# A nanobody against a Halobacteriales DUF7344 protein

An arginine projects from a target loop, with a glutamate from a nearby helix sharing the same small patch. The site belongs to a DUF7344 domain-containing protein from Halobacteriales, and the binder is a nanobody.

Target: MSQDQNRGSVSPPNVSEKDVLPIDSESESLDAILRALSDHRRRCICHYLAQSDEAMTVDELAELLAASMTAKTRAVLTSAEIEKTRAELLQMHLPKLTEVGIVAHDADEGVVRLADSPGVEECLRAATSVDLQ

Starting nanobody: QVQLQESGGGLVQPGGSLRLSCAASGRTISNDEVSWFRQAPGKEREFVAVAETRLLPPFYADSVQGRFTVSRDDAKNTVYLQMNSLKPEDTAVYYCAIYLGYSSGEKFGYWGQGTQVTVSS

Predicted starting complex, target first:
């Protein structure tokens, strides 16, 4: 007596491959990227990094993010506002962005840069286009 | 050597306008964050405005918002402060400076010598 517990997949209808989005490791990676970018603070961080041709220090990123979140300029930010933002950057945002491969954080040099990945670049370009409307 | 030179100050009646210039030599300021400050007699120097950069929009102190506009002309290596609807409390020496926060302890440097603005009826 046999049980057919894995009747296997029935071949999908004869549809074009262009009509069906794959479900594989690349689609799961996109899910992670989009989840990381669902926070506007992390999108601001990526925007600053994209505008720079070079890596940025964590200190400079913290200053820029604090200015953005408080609607202030760096000239009037308090040390407490910068320190709070720096802590959030190091403890929450950079780890999440690094984990999914959006940024690379060199803790020894204290610098951050965008990953050189076409998938990340496309997602950031789209998000920036919507955010700047 | 790097020098910032303010100009365009003068005496003006309340409600009048002036345009200040901050011209740089010895350094191309197109990628710099250039800020305007002012200091009235007996008071501490206070922030007035900062020109936009690629990373940050322009920003204004509450006391001048809507009356002052900052702009830049990178071809002339100059930043401007257009001051409209001037009030007696805008009377001060106006300075420009470059943000140096990247270098640690000194937030601003290359201060100009200042230009006097006097608003009096």
């Amino acid at each position: 007596m046999s049980q057919d517990q894995n009747r296997g997949s029935v071949s999908p209808p004869n549809v074009s491959e262009k009509d069906v989005l794959p479900i594989d490791s690349e689609s799961e990676s996109l899910d992670a990227i989009l989840r990381a970018l669902s926070d506007h603070r992390r999108r601001c961080i990526c925007h600053y990094l994209a505008q720079s041709d070079e890596a940025m220090t964590v200190d400079e990123l913290a200053e820029l993010l604090a200015a953005s979140m408080t609607a202030k300029t760096r000239a009037v930010l308090t040390s407490a506002e910068i320190e709070k933002t720096r802590a959030e950057l190091l403890q929450m945002h950079l780890p999440k962005l690094t984990e999914v491969g959006i940024v690379a954080h060199d803790a020894d040099e204290g610098v951050v840069r965008l990953a050189d990945s076409p998938g990340v670049e496309e997602c950031l370009r789209a998000a920036t286009s919507v955010d700047l409307q | 050597q790097v020098q910032l030179q303010e100009s365009g100050g003068g005496l003006v009646q309340p409600g009048g306008s002036l345009r200040l210039s901050c011209a740089a030599s010895g350094r191309t300021i197109s990628n710099d964050e250039v800020s305007w400050f002012r200091q009235a007699p007996g008071k501490e120097r206070e922030f007035v405005a900062v020109a936009e950069t690629r990373l940050l929009p322009p920003f204004y102190a509450d006391s001048v918002q809507g009356r002052f506009t900052v702009s830049r002309d990178d071809a002339k290596n100059t930043v401007y402060l257009q001051m409209n609807s001037l009030k007696p409390e805008d009377t001060a020496v106006y300075y420009c400076a470059i943000y140096l926060g990247y270098s640690s302890g000194e937030k601003f440097g290359y201060w100009g010598q200042g230009t006097q603005v006097t608003v009096s009826s």

Structures and outcomes here are computed, so experiments could tell a different story. Numbering runs sequentially along each chain, without an antibody scheme. Each variant is made from the parent, the best design so far, and compared with it.

At the start, the binder's E33 forms a salt bridge with that arginine, R74, and its Y99 hydrogen-bonds to the glutamate, E63.

## F108Y

Q: How does predicted binding shift, if at all, with F108Y?

A: Sharply downward. The binder's F108, in CDR3, rests on target A75, but the tyrosine variant cannot be placed reliably. The added hydroxyl may crowd this nonpolar contact.

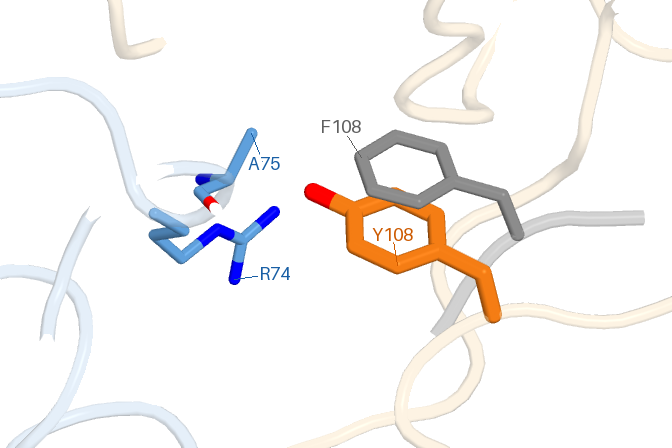
F108Y beside target R74 and A75, with the old side chain gray, the new one orange and target residues blue. Only one of the repeated predictions is pictured each time, with dashes for its possible hydrogen bonds; the discussion ignores those that don't recur across predictions.

## F59M

Q: Is F59M a predicted gain or loss for binding?

A: Seemingly a loss. The binder's F59, in CDR2, lies against target A71, K72 and T73. Methionine leaves the binding mode uncertain, perhaps because a flexible chain covers this loop less well than a ring.

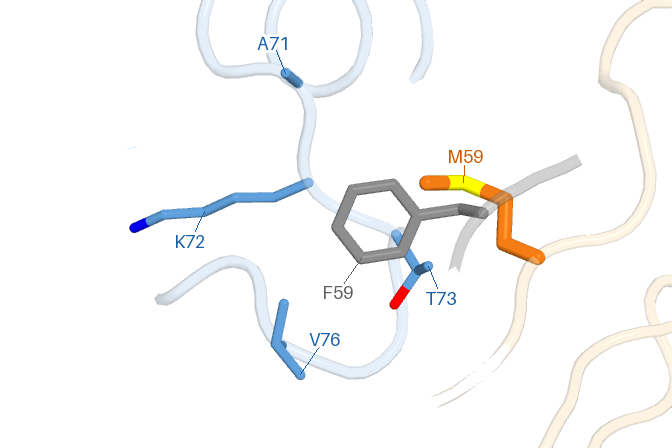
F59M near target A71, K72, T73 and V76.

## F108L

Q: Would F108L be a stronger or weaker candidate?

A: Weaker, by prediction. Leucine stays hydrophobic, yet no dependable arrangement emerges. The contact with target A75 may need phenylalanine's flat shape as well as its nonpolar surface.

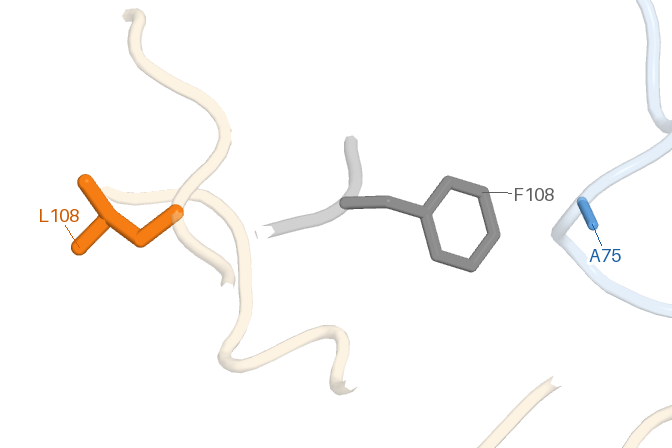
F108L, overlaid on the parent's pose, near target A75.

## G101F

Q: Does G101F outperform the parent at binding?

A: No, it is predicted to underperform badly. The binder's G101, in CDR3, only grazes target E63, and the variant has no clear docking position. A ring may not fit, or the loop may need glycine's flexibility.

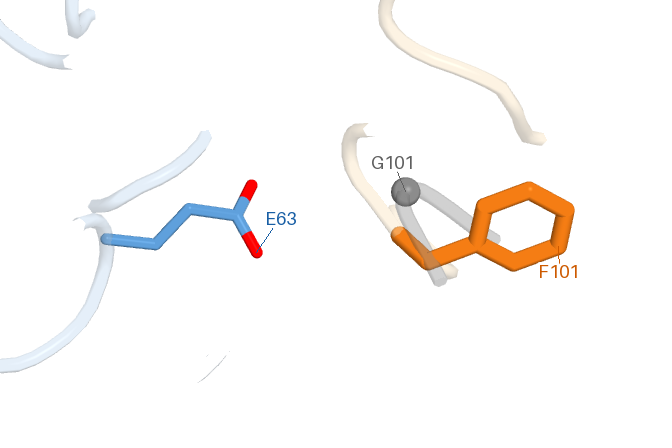
G101F near target E63.

## Y99F/Y102M

Q: Does Y99F/Y102M lose affinity for the target?

A: Yes, heavily in the model. The binder's Y99 lies against target E63 and R74, and phenylalanine lacks the hydroxyl for its hydrogen bond to E63. Binder Y102, also in CDR3, has no consistent contact in this parent. The variant's placement is uncertain, and neither substitution can be blamed alone.

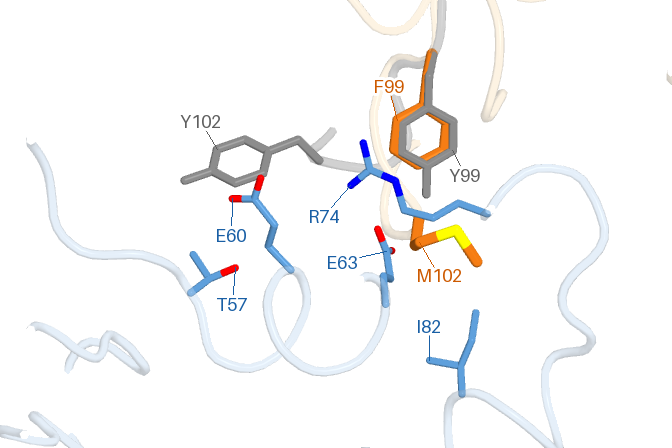
Y99F/Y102M, overlaid on the parent's pose, near target E60, E63, R74 and I82.

## V50L/L55M

Q: Which way does V50L/L55M shift predicted binding?

A: Far downward. In CDR2, V50 touches target T73, while L55 sits against target Y48, Q51 and L64. Both replacements are longer and might disturb the fit, but the variant yields no trustworthy structure to show how.

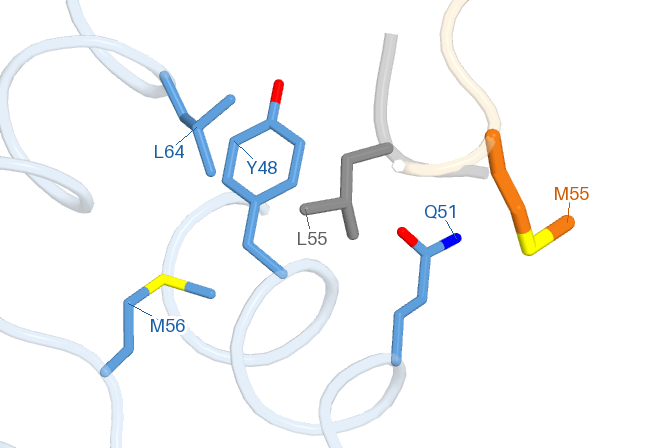
L55M near target Y48, Q51, M56 and L64.

## K107R

Q: Is K107R a gain or a loss for binding?

A: A predicted gain. The lysine in CDR3 hydrogen-bonds to the backbone of target R74, whereas arginine bonds to that of L77. Its longer reach and extra donors plausibly suit the loop's backbone carbonyls. Binder Y102 also settles against target E83. This variant becomes the parent.

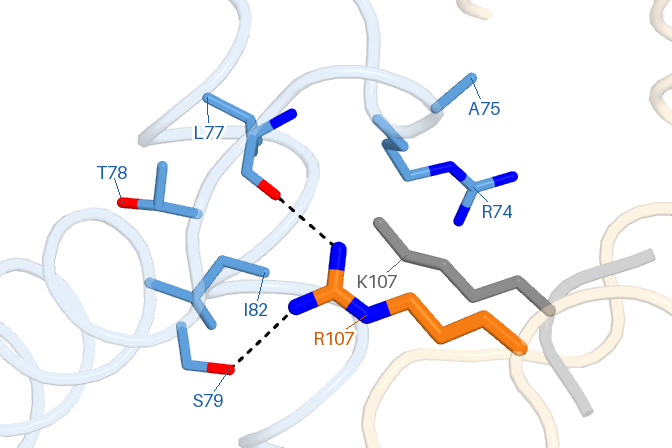
K107R near target R74, A75, L77 and S79.

## F108L with R107 in place

Q: Would F108L make this parent a stronger or weaker candidate?

A: Much weaker, the model suggests. Replacing the ring over target A75 again leaves the complex poorly defined, so the neighboring arginine apparently cannot compensate.

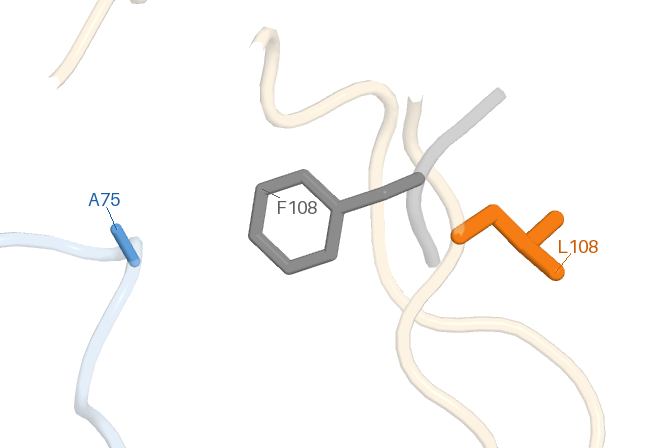
F108L near target A75.

## R107N/F108E

Q: Does R107N/F108E outperform the parent?

A: No, its predicted binding falls far short. Asparagine may be too short to reach the backbone of target L77, and glutamate brings charge to the nonpolar contact with A75. With no reliable placement, their separate effects remain unknown.

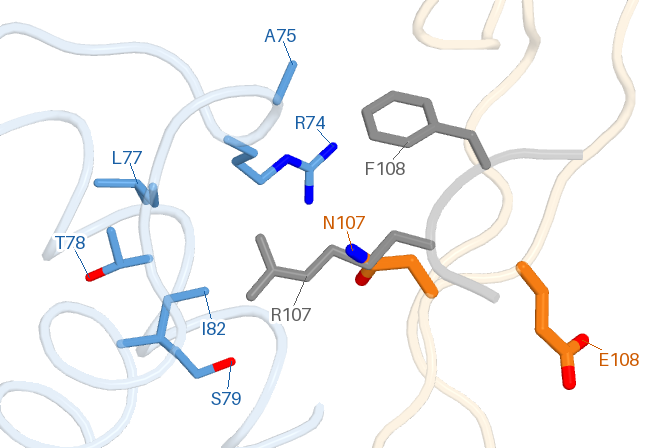
R107N/F108E, overlaid on the parent's pose, near target R74, A75 and L77.

## L55Y

Q: Does L55Y lose affinity?

A: No, it gains predicted affinity. Tyrosine keeps leucine's contacts with target Y48, Q51 and L64 and adds M56, probably filling this largely hydrophobic patch better. Elsewhere, binder Y102 trades contact with target S79 for D59. L55Y is carried forward.

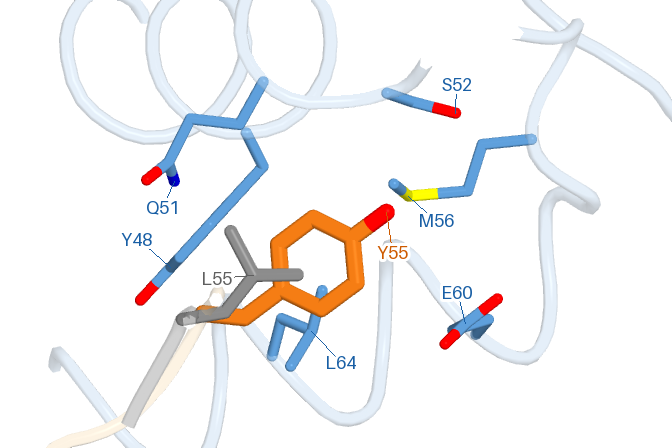
L55Y near target Y48, Q51, M56 and L64.

## R54S

Q: How does computed binding shift with R54S?

A: Steeply downward. The binder's R54, in CDR2, forms a salt bridge with target D53 and hydrogen-bonds to the backbone of Q51. Short, uncharged serine merely brushes Q51, which likely explains the drop. Binder R107 also loses a hydrogen bond to target S79.

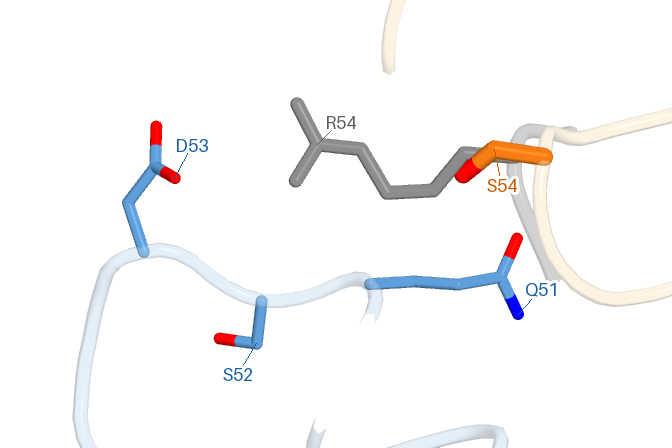
R54S near target Q51, S52 and D53.

## Y55W

Q: Is Y55W a gain or a loss?

A: A loss, as modelled. Tryptophan retains target Y48, M56 and L64 and adds a hydrogen bond to the Y48 backbone, but gives up Q51. Binder L56 also slips off target R74, suggesting that the larger ring displaces its neighbor.

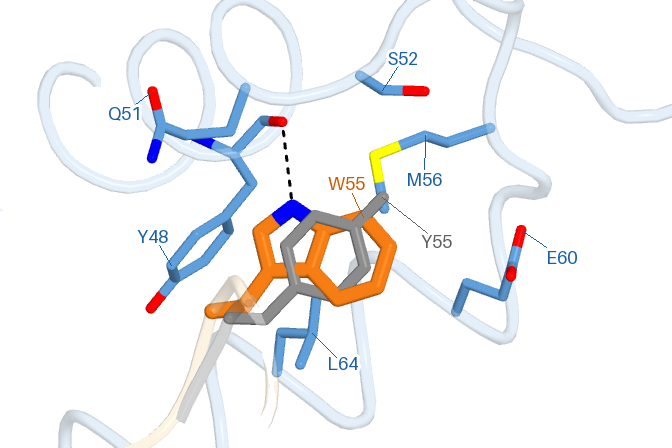
Y55W near target Y48, Q51, M56 and L64.

## F59S/Y102L

Q: Would F59S/Y102L be a stronger or weaker candidate?

A: Far weaker, in prediction. The binder's F59 now covers target K72, T73 and V76. Its Y102 lies against target D59, E63, I82 and E83, hydrogen-bonding to E83 and, through its backbone, to E63. Removing both rings leaves no convincing complex, and either could be responsible.

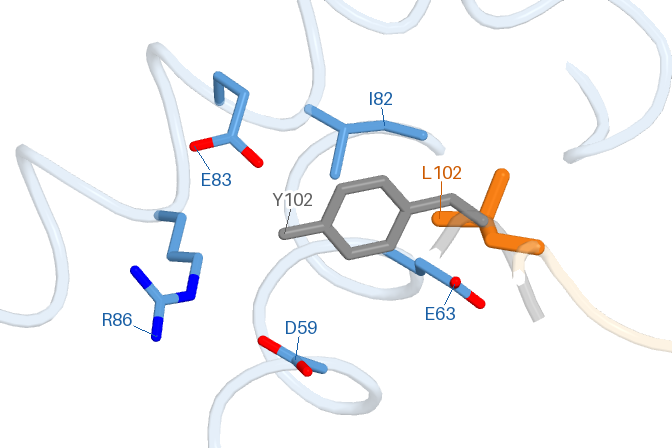
Y102L near target D59, E63, I82 and E83.

## F59Y/S103Y

Q: Does F59Y/S103Y outperform the parent?

A: Yes, it is predicted to. Binder Y59 keeps the same partners as phenylalanine. In CDR3, Y103 exchanges serine's hydrogen bond to target D59 for packing against D59, I82 and R86. That broader coverage may help, though neither substitution is tested alone.

Elsewhere, binder Y99 gains target A75, R107 swaps its bond to target S79 for one to the R74 backbone, and E33 loses its salt bridge. Both substitutions are kept.

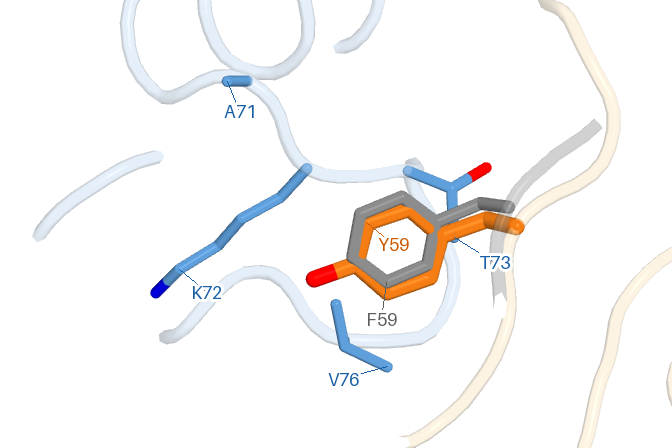
F59Y near target K72, T73 and V76.

## S35N

Q: Does S35N lose affinity?

A: No, predicted affinity is roughly preserved. Serine and asparagine at this CDR1 position both just skim target A75. Binder E33 regains its salt bridge with target R74, without evident benefit. The parent stays.

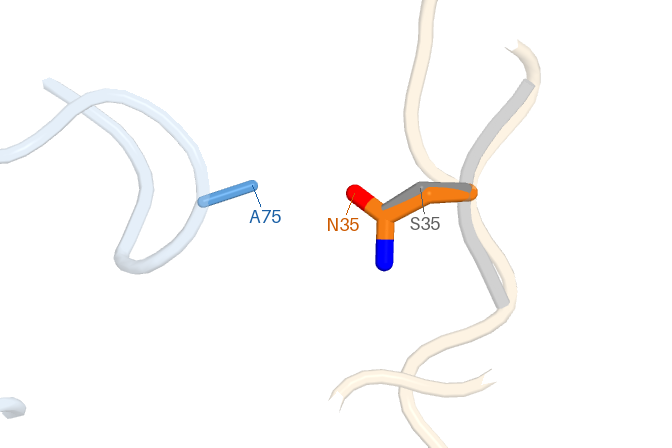
S35N near target A75.

## Y55M/Y103D

Q: How does Y55M/Y103D shift predicted binding?

A: Downward. Methionine keeps most of tyrosine's partners but exchanges target M56 for S52. Aspartate gives up the packing of binder Y103 and puts a negative charge beside target D59. Repulsion is a plausible cause, though both substitutions may contribute.

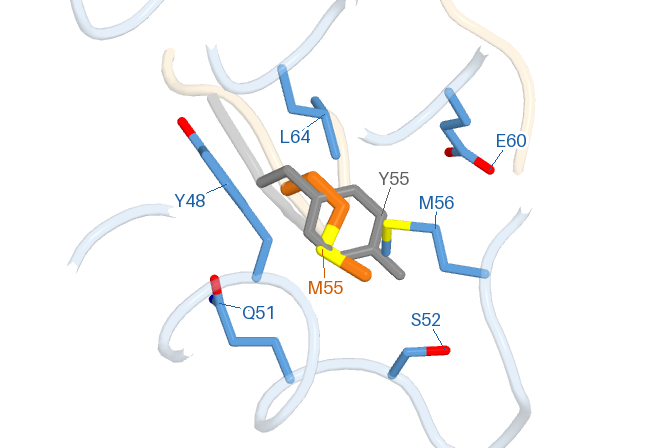
Y55M near target Y48, S52, M56 and L64.

## Y55T

Q: Is Y55T a gain or a loss?

A: A computed loss. Threonine seems too short for the patch around target Y48 and holds no lasting contact. Its binder neighbors suffer too: R54 releases target Q51 and D53, and L56 leaves L64. A new hydrogen bond from binder E52 to target T73 and the restored E33 salt bridge do not make up the difference.

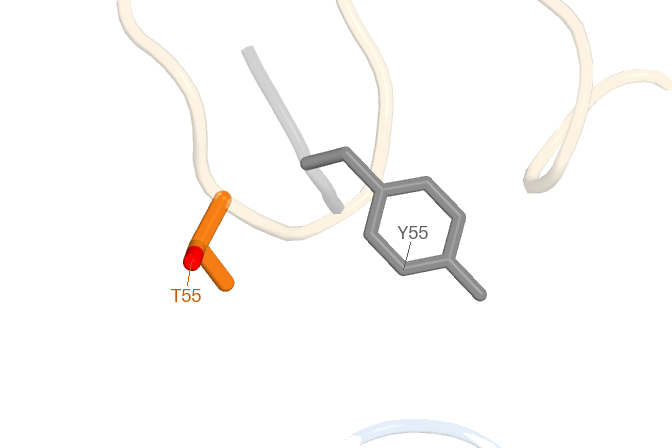
Y55T, with the parent overlaid on the variant's pose and no target residue close enough to draw.

## The resulting design

The best design carries L55Y/F59Y/S103Y/K107R. It is predicted to bind far better than the start, with a confidently modelled interface.

Final nanobody: QVQLQESGGGLVQPGGSLRLSCAASGRTISNDEVSWFRQAPGKEREFVAVAETRYLPPYYADSVQGRFTVSRDDAKNTVYLQMNSLKPEDTAVYYCAIYLGYYSGERFGYWGQGTQVTVSS

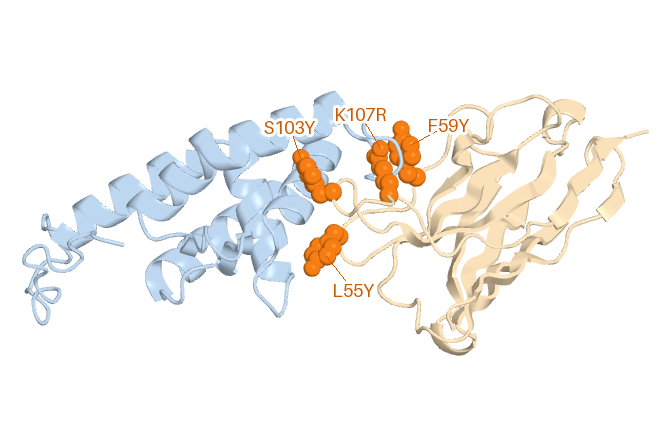
The final complex, with the target pale blue, the binder pale orange and substituted side chains as orange spheres.

## What this target wants

In CDR2, the predictions favor arginine at 54, facing target D53, and tyrosine at 55, against target Y48, M56 and L64. Tryptophan appears too large there and threonine too small. Binder L56 extends the hydrophobic contact, while position 59 favors an aromatic ring over target K72, T73 and V76.

In CDR3, they favor glycine at 101, arginine at 107 for the target's loop backbone, and phenylalanine at 108 over target A75. Tyrosines at 99, 102 and 103 suit the surface around target E63, I82 and E83, combining packing with hydrogen bonds from the first two, although each is tested only in paired substitutions.

The predictions argue against bulk at 101, the tested replacements for F108, losing the arginine at 54 and, less certainly, negative charge beside target D59. The E33 salt bridge to target R74 appears dispensable, since the best design does without it.